The target is a HEPN domain-containing protein from Thermococcus.

Target sequence: MEAELVEKVLAYIRRGDYYLEERRFDMAYNAYMDALYTIGAYLVYLDTGLLMSAREMVGILKSRHPEVYGVVSRYAGIASFDEESVGSLGEEIKRLRDSLLSRKGER

Starting binder sequence: SLEEEVKKELEKLKKVLLKIAKGLPEEEQAEVEEKVEVLEDVVNVVVELGEEKKVIKRIKKAIKKLEEHPEEFDIDKAIKDVYIQ

The two are predicted to dock like this:
């Protein structure tokens, strides 16, 4: 389960990067948000042993993973997708990925 | 209110779990104490979903199981048992 979730995070990031390079900002946004929710699901799974939906995990993210919750809050409601905003999301996601991998300590 | 009943039953469950944990090695006791906080967070998820009656029943069942068979104590199982999915 843990390895599968990490593989999904990496795959969604690669997809986001591909769409960003192609200047398909709506598609890049969707891929990056999928990565973000998968990062959240992974962290919540480590905390609880449970796979929660995006809706279910929000309260736990807010209390236990505020950095992830902060990115969710900043980007879930954006109305327009341009290179700057989607690129910034991608950078935040990659920072969270790196933190997740280091934090695991068991890689 | 249902939320008050959830809090009451959750506090009972926490007390039973921590009482059983006192019989464990120090390292294991600390792990249980941390996971009791996780249990509380999971109960709050169920409350936010509007499923208070269900989580109350599950908490009461978990308390009964632990009081009848404390040797079968499993905090990870307790966390899963209060979750509705």
């Amino acid at each position: 389960m843990e390895a599968e979730l990490v593989e999904k995070v990496l795959a969604y990031i690669r997809r986001g990067d591909y769409y960003l390079e192609e200047r398909r900002f709506d598609m890049a946004y969707n891929a990056y948000m999928d990565a973000l929710y998968t990062i959240g699901a992974y962290l919540v799974y480590l905390d609880t042993g449970l796979l929660m939906s995006a809706r279910e995990m929000v309260g736990i993210l807010k209390s236990r993973h505020p950095e992830v919750y902060g990115v969710v809050s900043r980007y879930a409601g954006i109305a327009s997708f341009d290179e700057e905003s989607v690129g910034s999301l991608g950078e935040e996601i990659k920072r969270l990925r790196d933190s997740l991998l280091s934090r695991k300590g068991e890689r | 209110s249902l939320e008050e009943e959830v809090k009451k039953e959750l506090e009972k469950l926490k007390k039973v779990l921590l009482k059983i944990a006192k019989g464990l090695p120090e390292e294991e006791q600390a792990e249980v104490e941390e996971k009791v906080e996780v249990l509380e967070d999971v109960v709050n998820v169920v409350v936010e979903l509007g499923e208070e009656k269900k989580v109350i029943k599950r908490i009461k069942k978990a308390i009964k199981k632990l009081e009848e068979h404390p040797e079968e104590f499993d905090i990870d199982k307790a966390i899963k048992d209060v979750y509705i999915q």

Every structure and binding effect described here is a computational prediction, not a measurement.

## Candidate 1: D41->W

Q: Binder D41, on helix 2, forms a salt bridge with target R64. Is the D41->W variant predicted to bind more strongly?

A: No, it is predicted to bind more weakly, so the starting design remains the running best. The variant has no reliable bound pose. Losing the charge that pairs with the target's arginine is a plausible cause.

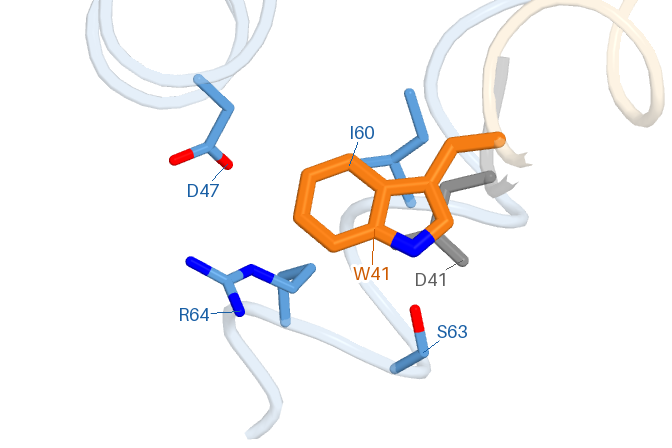
Binder edit D41->W, with the old side chain gray, the new one orange, and target D47, I60, S63 and R64 blue. Dashes in these pictures mark polar contacts in a single prediction; only those that persist from model to model count as bonds in the text.

## Candidate 2: Y83->I

Q: Binder Y83, on helix 4, rests against target L50, M52 and E56 and hydrogen-bonds to that glutamate. Is Y83->I likely to hurt the interaction?

A: Yes, predicted binding suffers badly, and the binder's placement becomes uncertain. Isoleucine is hydrophobic, but probably cannot replace a flat ring carrying a hydrogen-bond donor.

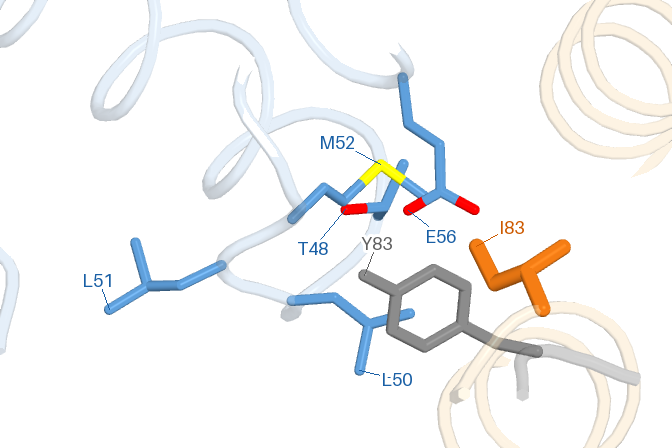
Y83->I beside target T48, L50, L51, M52 and E56.

## Candidate 3: L49->M

Q: Binder L49, on helix 2, lies against target E56. What's the binding verdict on L49->M?

A: Favorable: predicted binding is far stronger, and this becomes the running best. M49 touches target R55 as well as E56, while binder V42 and V45 gain contact with target M52. The longer, unbranched methionine probably fits better along the carbon stems of the two charged target residues.

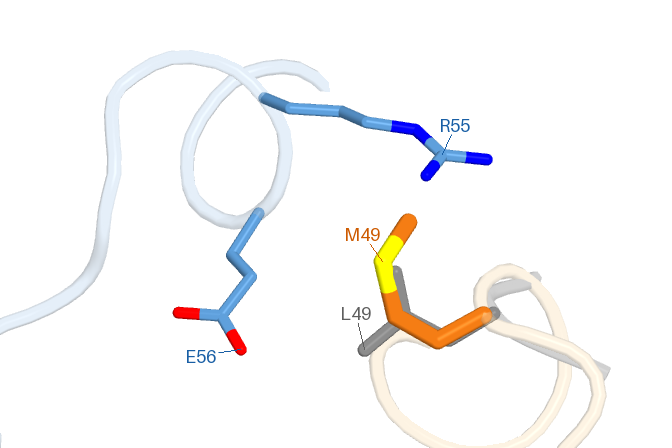
L49->M beside target R55 and E56.

## Candidate 4: Y83->H

Q: Binder Y83 covers target L50, M52 and E56, with a hydrogen bond to the last. Is the effect of Y83->H on predicted affinity positive, negative or null?

A: Negative. H83 keeps the same partners and the hydrogen bond. Binder D41 and V45 gain packing, but binder V42 loses target T48, L50 and M52. The smaller, more polar ring may cover the patch less well and shift how helix 2 sits.

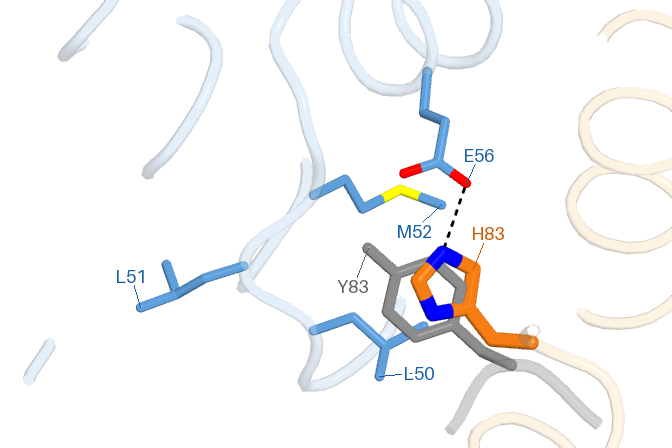
Y83->H with target L50, L51, M52 and E56.

## Candidate 5: Y83->E

Q: Y83->E replaces the binder ring that meets target L50, M52 and E56 with a carboxylate. Is it likely to strengthen binding?

A: No, it is predicted to weaken binding greatly. No dependable pose emerges. Glutamate presumably suits the hydrophobic patch poorly and brings a like charge toward target E56.

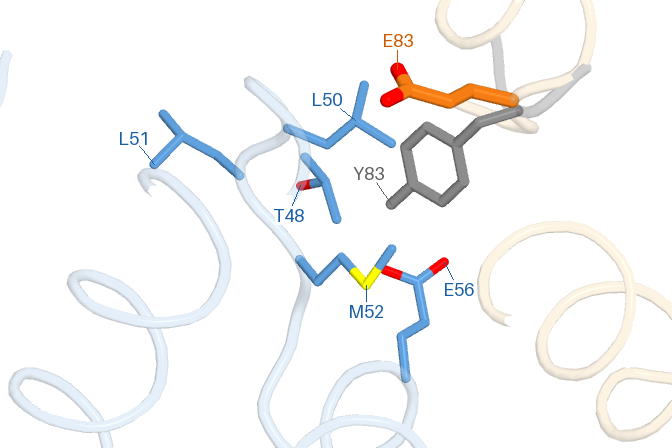
Y83->E laid onto the earlier design's pose, with target T48, L50, L51, M52 and E56.

## Candidate 6: D41->Y

Q: Binder D41 pairs its charge with target R64. In predicted binding, is D41->Y an improvement or a regression over the running best?

A: A large regression, with no trustworthy bound arrangement. Like tryptophan, tyrosine is bulky and neutral, which suggests that a small acid suits the space beside the target's arginine better.

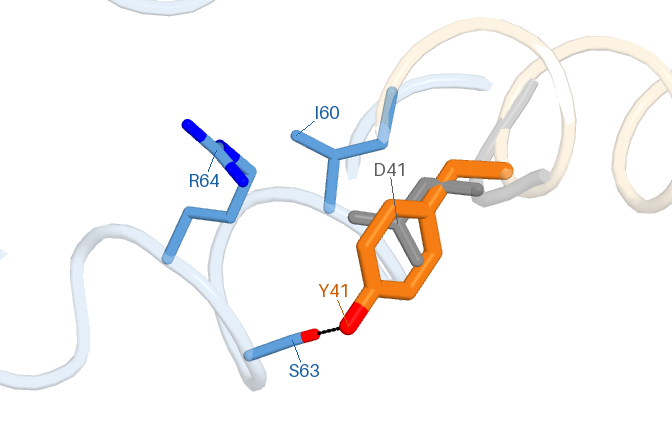
D41->Y near target I60, S63 and R64.

## Candidate 7: M49->E

Q: Binder M49 lies along target R55 and E56. Is the M49->E variant predicted to bind more strongly?

A: No, its computed binding is far weaker. E49 forms a salt bridge with target R55, and binder D41 gains a hydrogen bond to target S63. However, the new carboxylate also sits close to target E56, and that repulsion probably outweighs the gains.

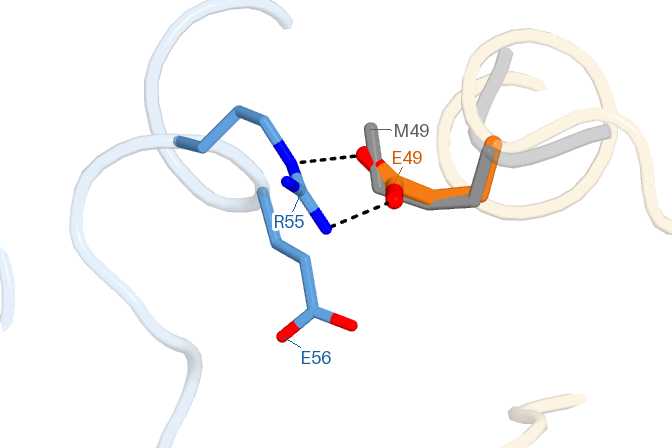
M49->E beside target R55 and E56.

## Candidate 8: M49->Y

Q: M49->Y puts a ring where the binder's methionine meets target R55 and E56. Is that likely to hurt the interaction?

A: Yes, it is predicted to hurt a great deal. Y49 keeps both partners and hydrogen-bonds to the backbone of target R55, while binder D41 bonds to target S63. Yet binder V42 loses target L50, and binder V45 loses target M52. The rigid ring may disturb the neighboring packing.

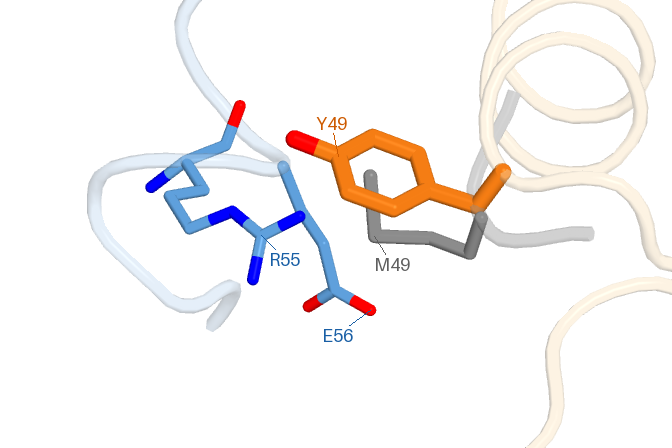
M49->Y beside target R55 and E56.

## Candidate 9: V45->R

Q: Binder V45, on helix 2, sits among target M52, E56 and I60. What's the binding verdict on V45->R?

A: Unfavorable: predicted binding is much weaker, and the complex cannot be modelled with confidence. Although an acid is nearby, arginine is probably too large and polar for this mostly hydrophobic spot.

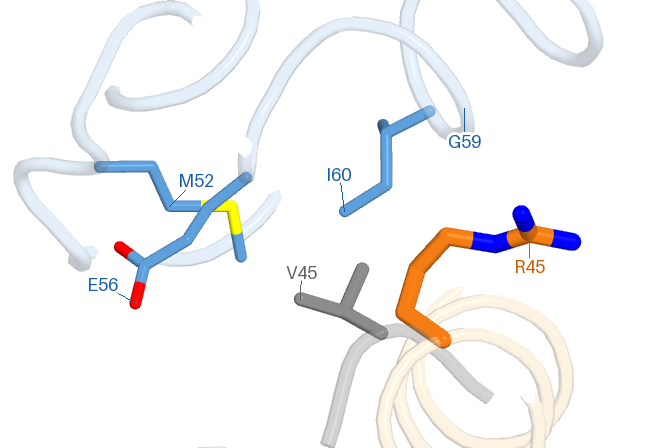
V45->R with target M52, E56, G59 and I60.

## Candidate 10: D76->F

Q: Binder D76, on helix 4, makes no lasting contact with the target. Is the effect of D76->F on predicted affinity positive, negative or null?

A: Positive, and the edit joins L49->M in the running best. F76 lies on target loop G49 and the adjacent T48. Binder K35 gains hydrogen bonds to the backbone of target L46 and D47, and binder V38 reaches target D47, although binder V42 loses its packing. Glycine leaves the backbone exposed, which probably gives the ring a flat surface to cover.

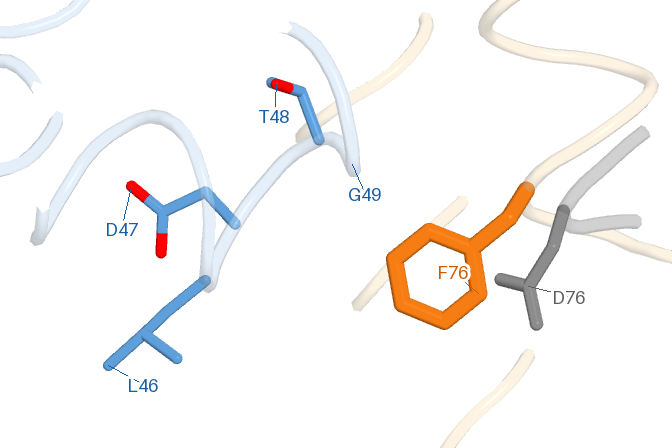
D76->F with target L46, D47, T48 and G49.

## Candidate 11: M49->K

Q: Binder M49 still touches target R55 and E56. Is M49->K likely to strengthen binding?

A: No, it is predicted to be about neutral, so methionine stays. K49 gives up target R55 but lies against target E56 and forms a salt bridge with it. Lysine is also long and flexible, and its charge pairing may offset the lost contact.

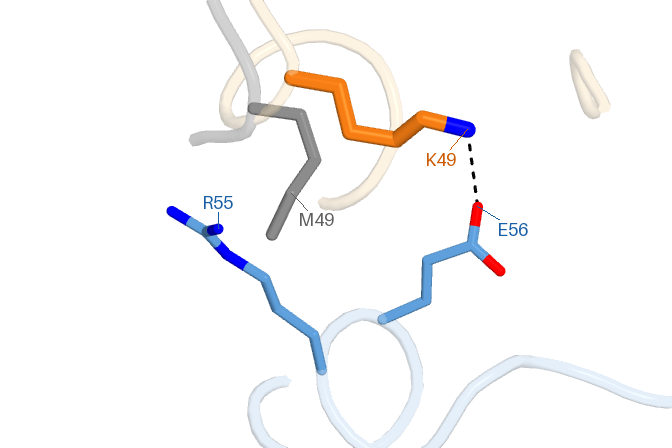
M49->K beside target R55 and E56.

## Candidate 12: I84->Y

Q: Binder I84, on helix 4, only grazes target L50. In predicted binding, is I84->Y an improvement or a regression?

A: Neither; it performs on par and is not kept. Y84 makes fuller contact with target L50, while binder F76 loses target G49. The two changes may cancel.

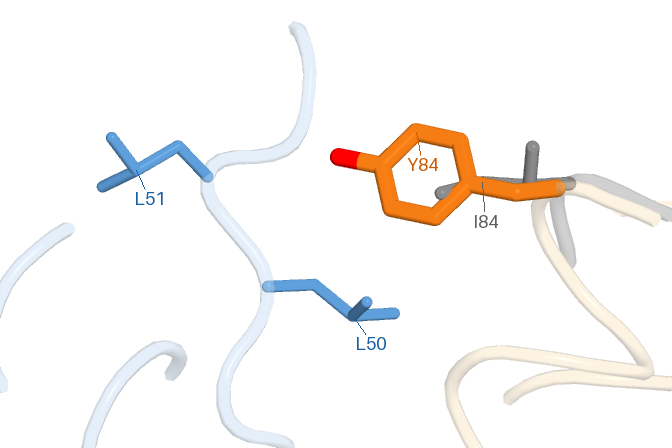
I84->Y near target L50 and L51.

## Candidate 13: I79->V

Q: Binder I79, on helix 4, presses against target T48 and L50. Is the I79->V variant predicted to bind more strongly?

A: No, it is predicted to bind far more weakly. V79 keeps only target T48. Despite some new packing elsewhere, binder F76 loses target G49, and binder K35 loses its bond to target L46. Removing a single carbon may leave a gap that loosens this region.

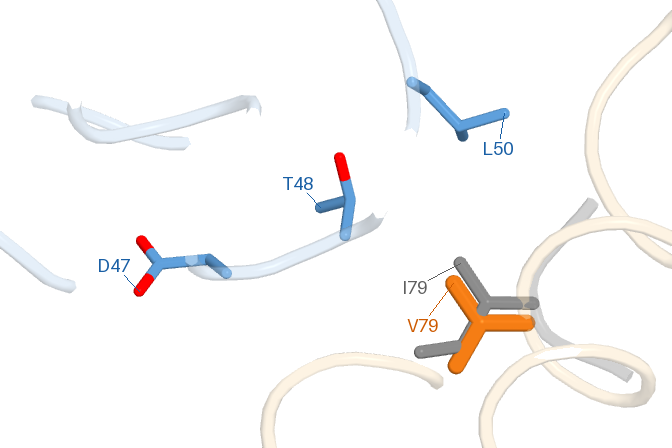
I79->V with target D47, T48 and L50.

## Candidate 14: V38->W

Q: Binder V38, on helix 2, touches target D47, T48 and R64. Should V38->W be expected to hurt the interaction?

A: Yes, modelled binding falls sharply. W38 keeps those partners and adds target I60, and binder K35 gains a salt bridge with target D47. But the hydrogen bonds from binder K35 to target L46 and from binder D41 to target S63 disappear. The large ring probably pushes its neighbors out of position.

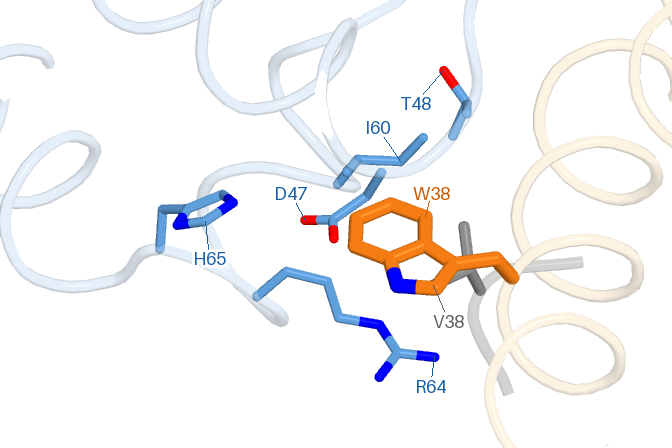
V38->W among target D47, T48, I60, R64 and H65.

## Candidate 15: K35->I

Q: Binder K35, on helix 2, hydrogen-bonds to the backbone of target L46 and D47. What's the binding verdict on K35->I?

A: Unfavorable: much weaker predicted binding. I35 merely brushes target D47, and binder V38 loses target D47 and T48. Isoleucine's side chain cannot donate hydrogen bonds, so the edit likely removes a tether for this part of helix 2.

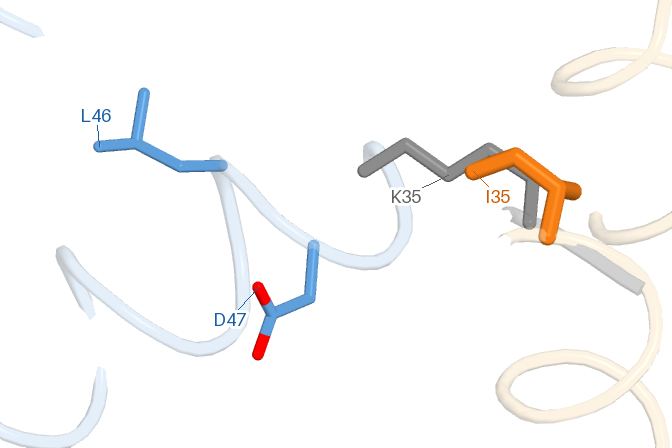
K35->I beside target L46 and D47.

## Candidate 16: V46->L

Q: Binder V46, on helix 2, has no consistent target contact. Is the effect of V46->L on predicted affinity positive, negative or null?

A: Positive, and the edit is carried into the running best. The new leucine only skims target E56, while binder E37 gains a salt bridge with target R64. Leucine may adjust how the helix sits, but its own contact does not explain the gain.

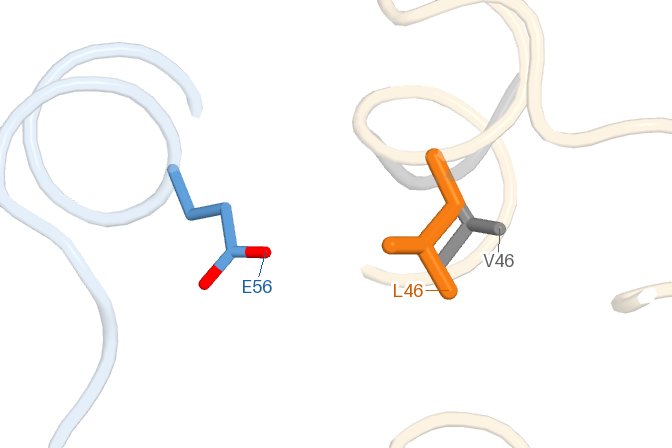
V46->L near target E56.

## Candidate 17: I84->V

Q: Binder I84 now has no stable contact with the target. Is I84->V likely to strengthen binding?

A: No, the prediction is about neutral, and isoleucine stays. V84 does not engage the target either. Binder E51 comes near the like charge of target E56 without evident cost. Position 84 seems tolerant, probably because it lies at the interface's edge.

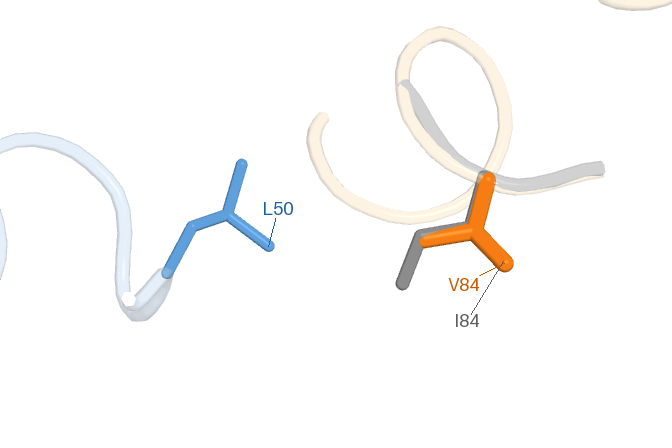
I84->V near target L50.

## Candidate 18: K35->N

Q: Binder K35 donates hydrogen bonds to the backbone of target L46 and D47. In predicted binding, is K35->N an improvement or a regression?

A: A regression. N35 hardly reaches target D47. Binder E37 loses its salt bridge, binder F76 loses target G49, and binder I79 shifts from target T48 to L50. Asparagine can donate hydrogen bonds but is probably too short to make these.

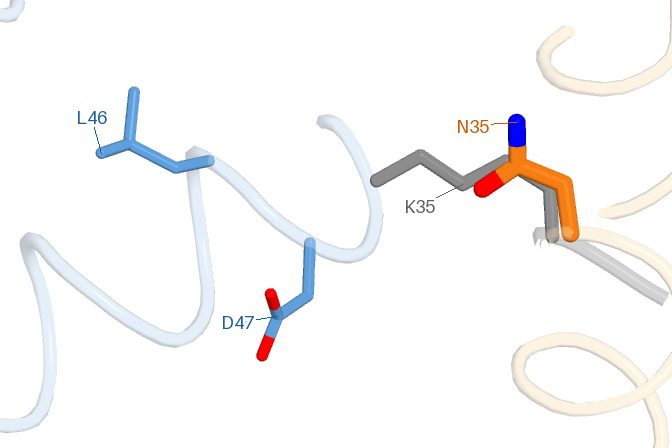
K35->N beside target L46 and D47.

## Candidate 19: L2->E

Q: Binder L2, on helix 1, makes no sustained target contact. Is the L2->E variant predicted to bind more strongly?

A: No, its predicted binding is comparable, and the edit is not kept. E2 also stays clear of the target, probably too far away for its charge to matter.

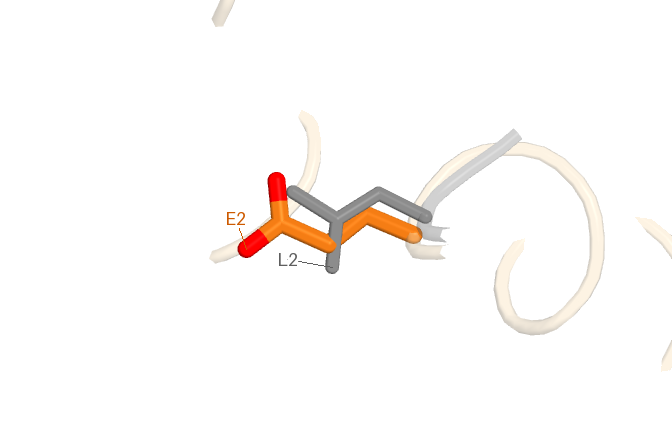
L2->E, with no target residue close enough to draw.

## The overall best design

The best design carries V46->L/L49->M/D76->F. It is predicted to bind far better than the start, and its interface is modelled with confidence.

Final binder sequence: SLEEEVKKELEKLKKVLLKIAKGLPEEEQAEVEEKVEVLEDVVNVLVEMGEEKKVIKRIKKAIKKLEEHPEEFDIFKAIKDVYIQ

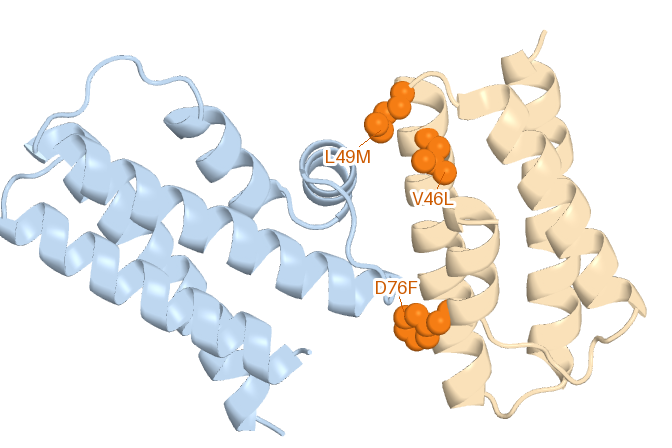
The final complex, with the target pale blue, the binder pale orange and the side chains that differ from the start as orange spheres.

## What this target wants from a binder

The predictions favor an interface carried by binder helices 2 and 4. On helix 2, they favor a long hydrogen-bond donor, K35, reaching the backbone of target L46 and D47, and a small acid, D41, meeting target S63 and R64. Binder E37 also pairs with that arginine, though no edit tests it directly. Compact valines suit binder position 38, against target D47 and T48, and position 45, against target E56, G59 and I60. Leucine is preferred to valine at binder position 46. Binder position 49 does best with a long, flexible chain beside target R55 and E56, either methionine or lysine.

On helix 4, the predictions favor hydrophobic cover for the target stretch from T48 to M52. Binder F76 lies over target T48 and G49, binder I79 meets target T48, and binder K80, also untested, rests on target L50. Binder Y83 spans target L50 and M52 while hydrogen-bonding to target E56. Binder positions 2 and 84 tolerate the edits tried.

On the binder, the predictions disfavor bulky residues at 38, 41 and 45, a tyrosine ring at 49, acids at 49 and 83 facing target E56, and shorter side chains at 35, 79 and 83. An added contact is no guarantee of better predicted binding, especially when it brings like charges together or displaces its neighbors.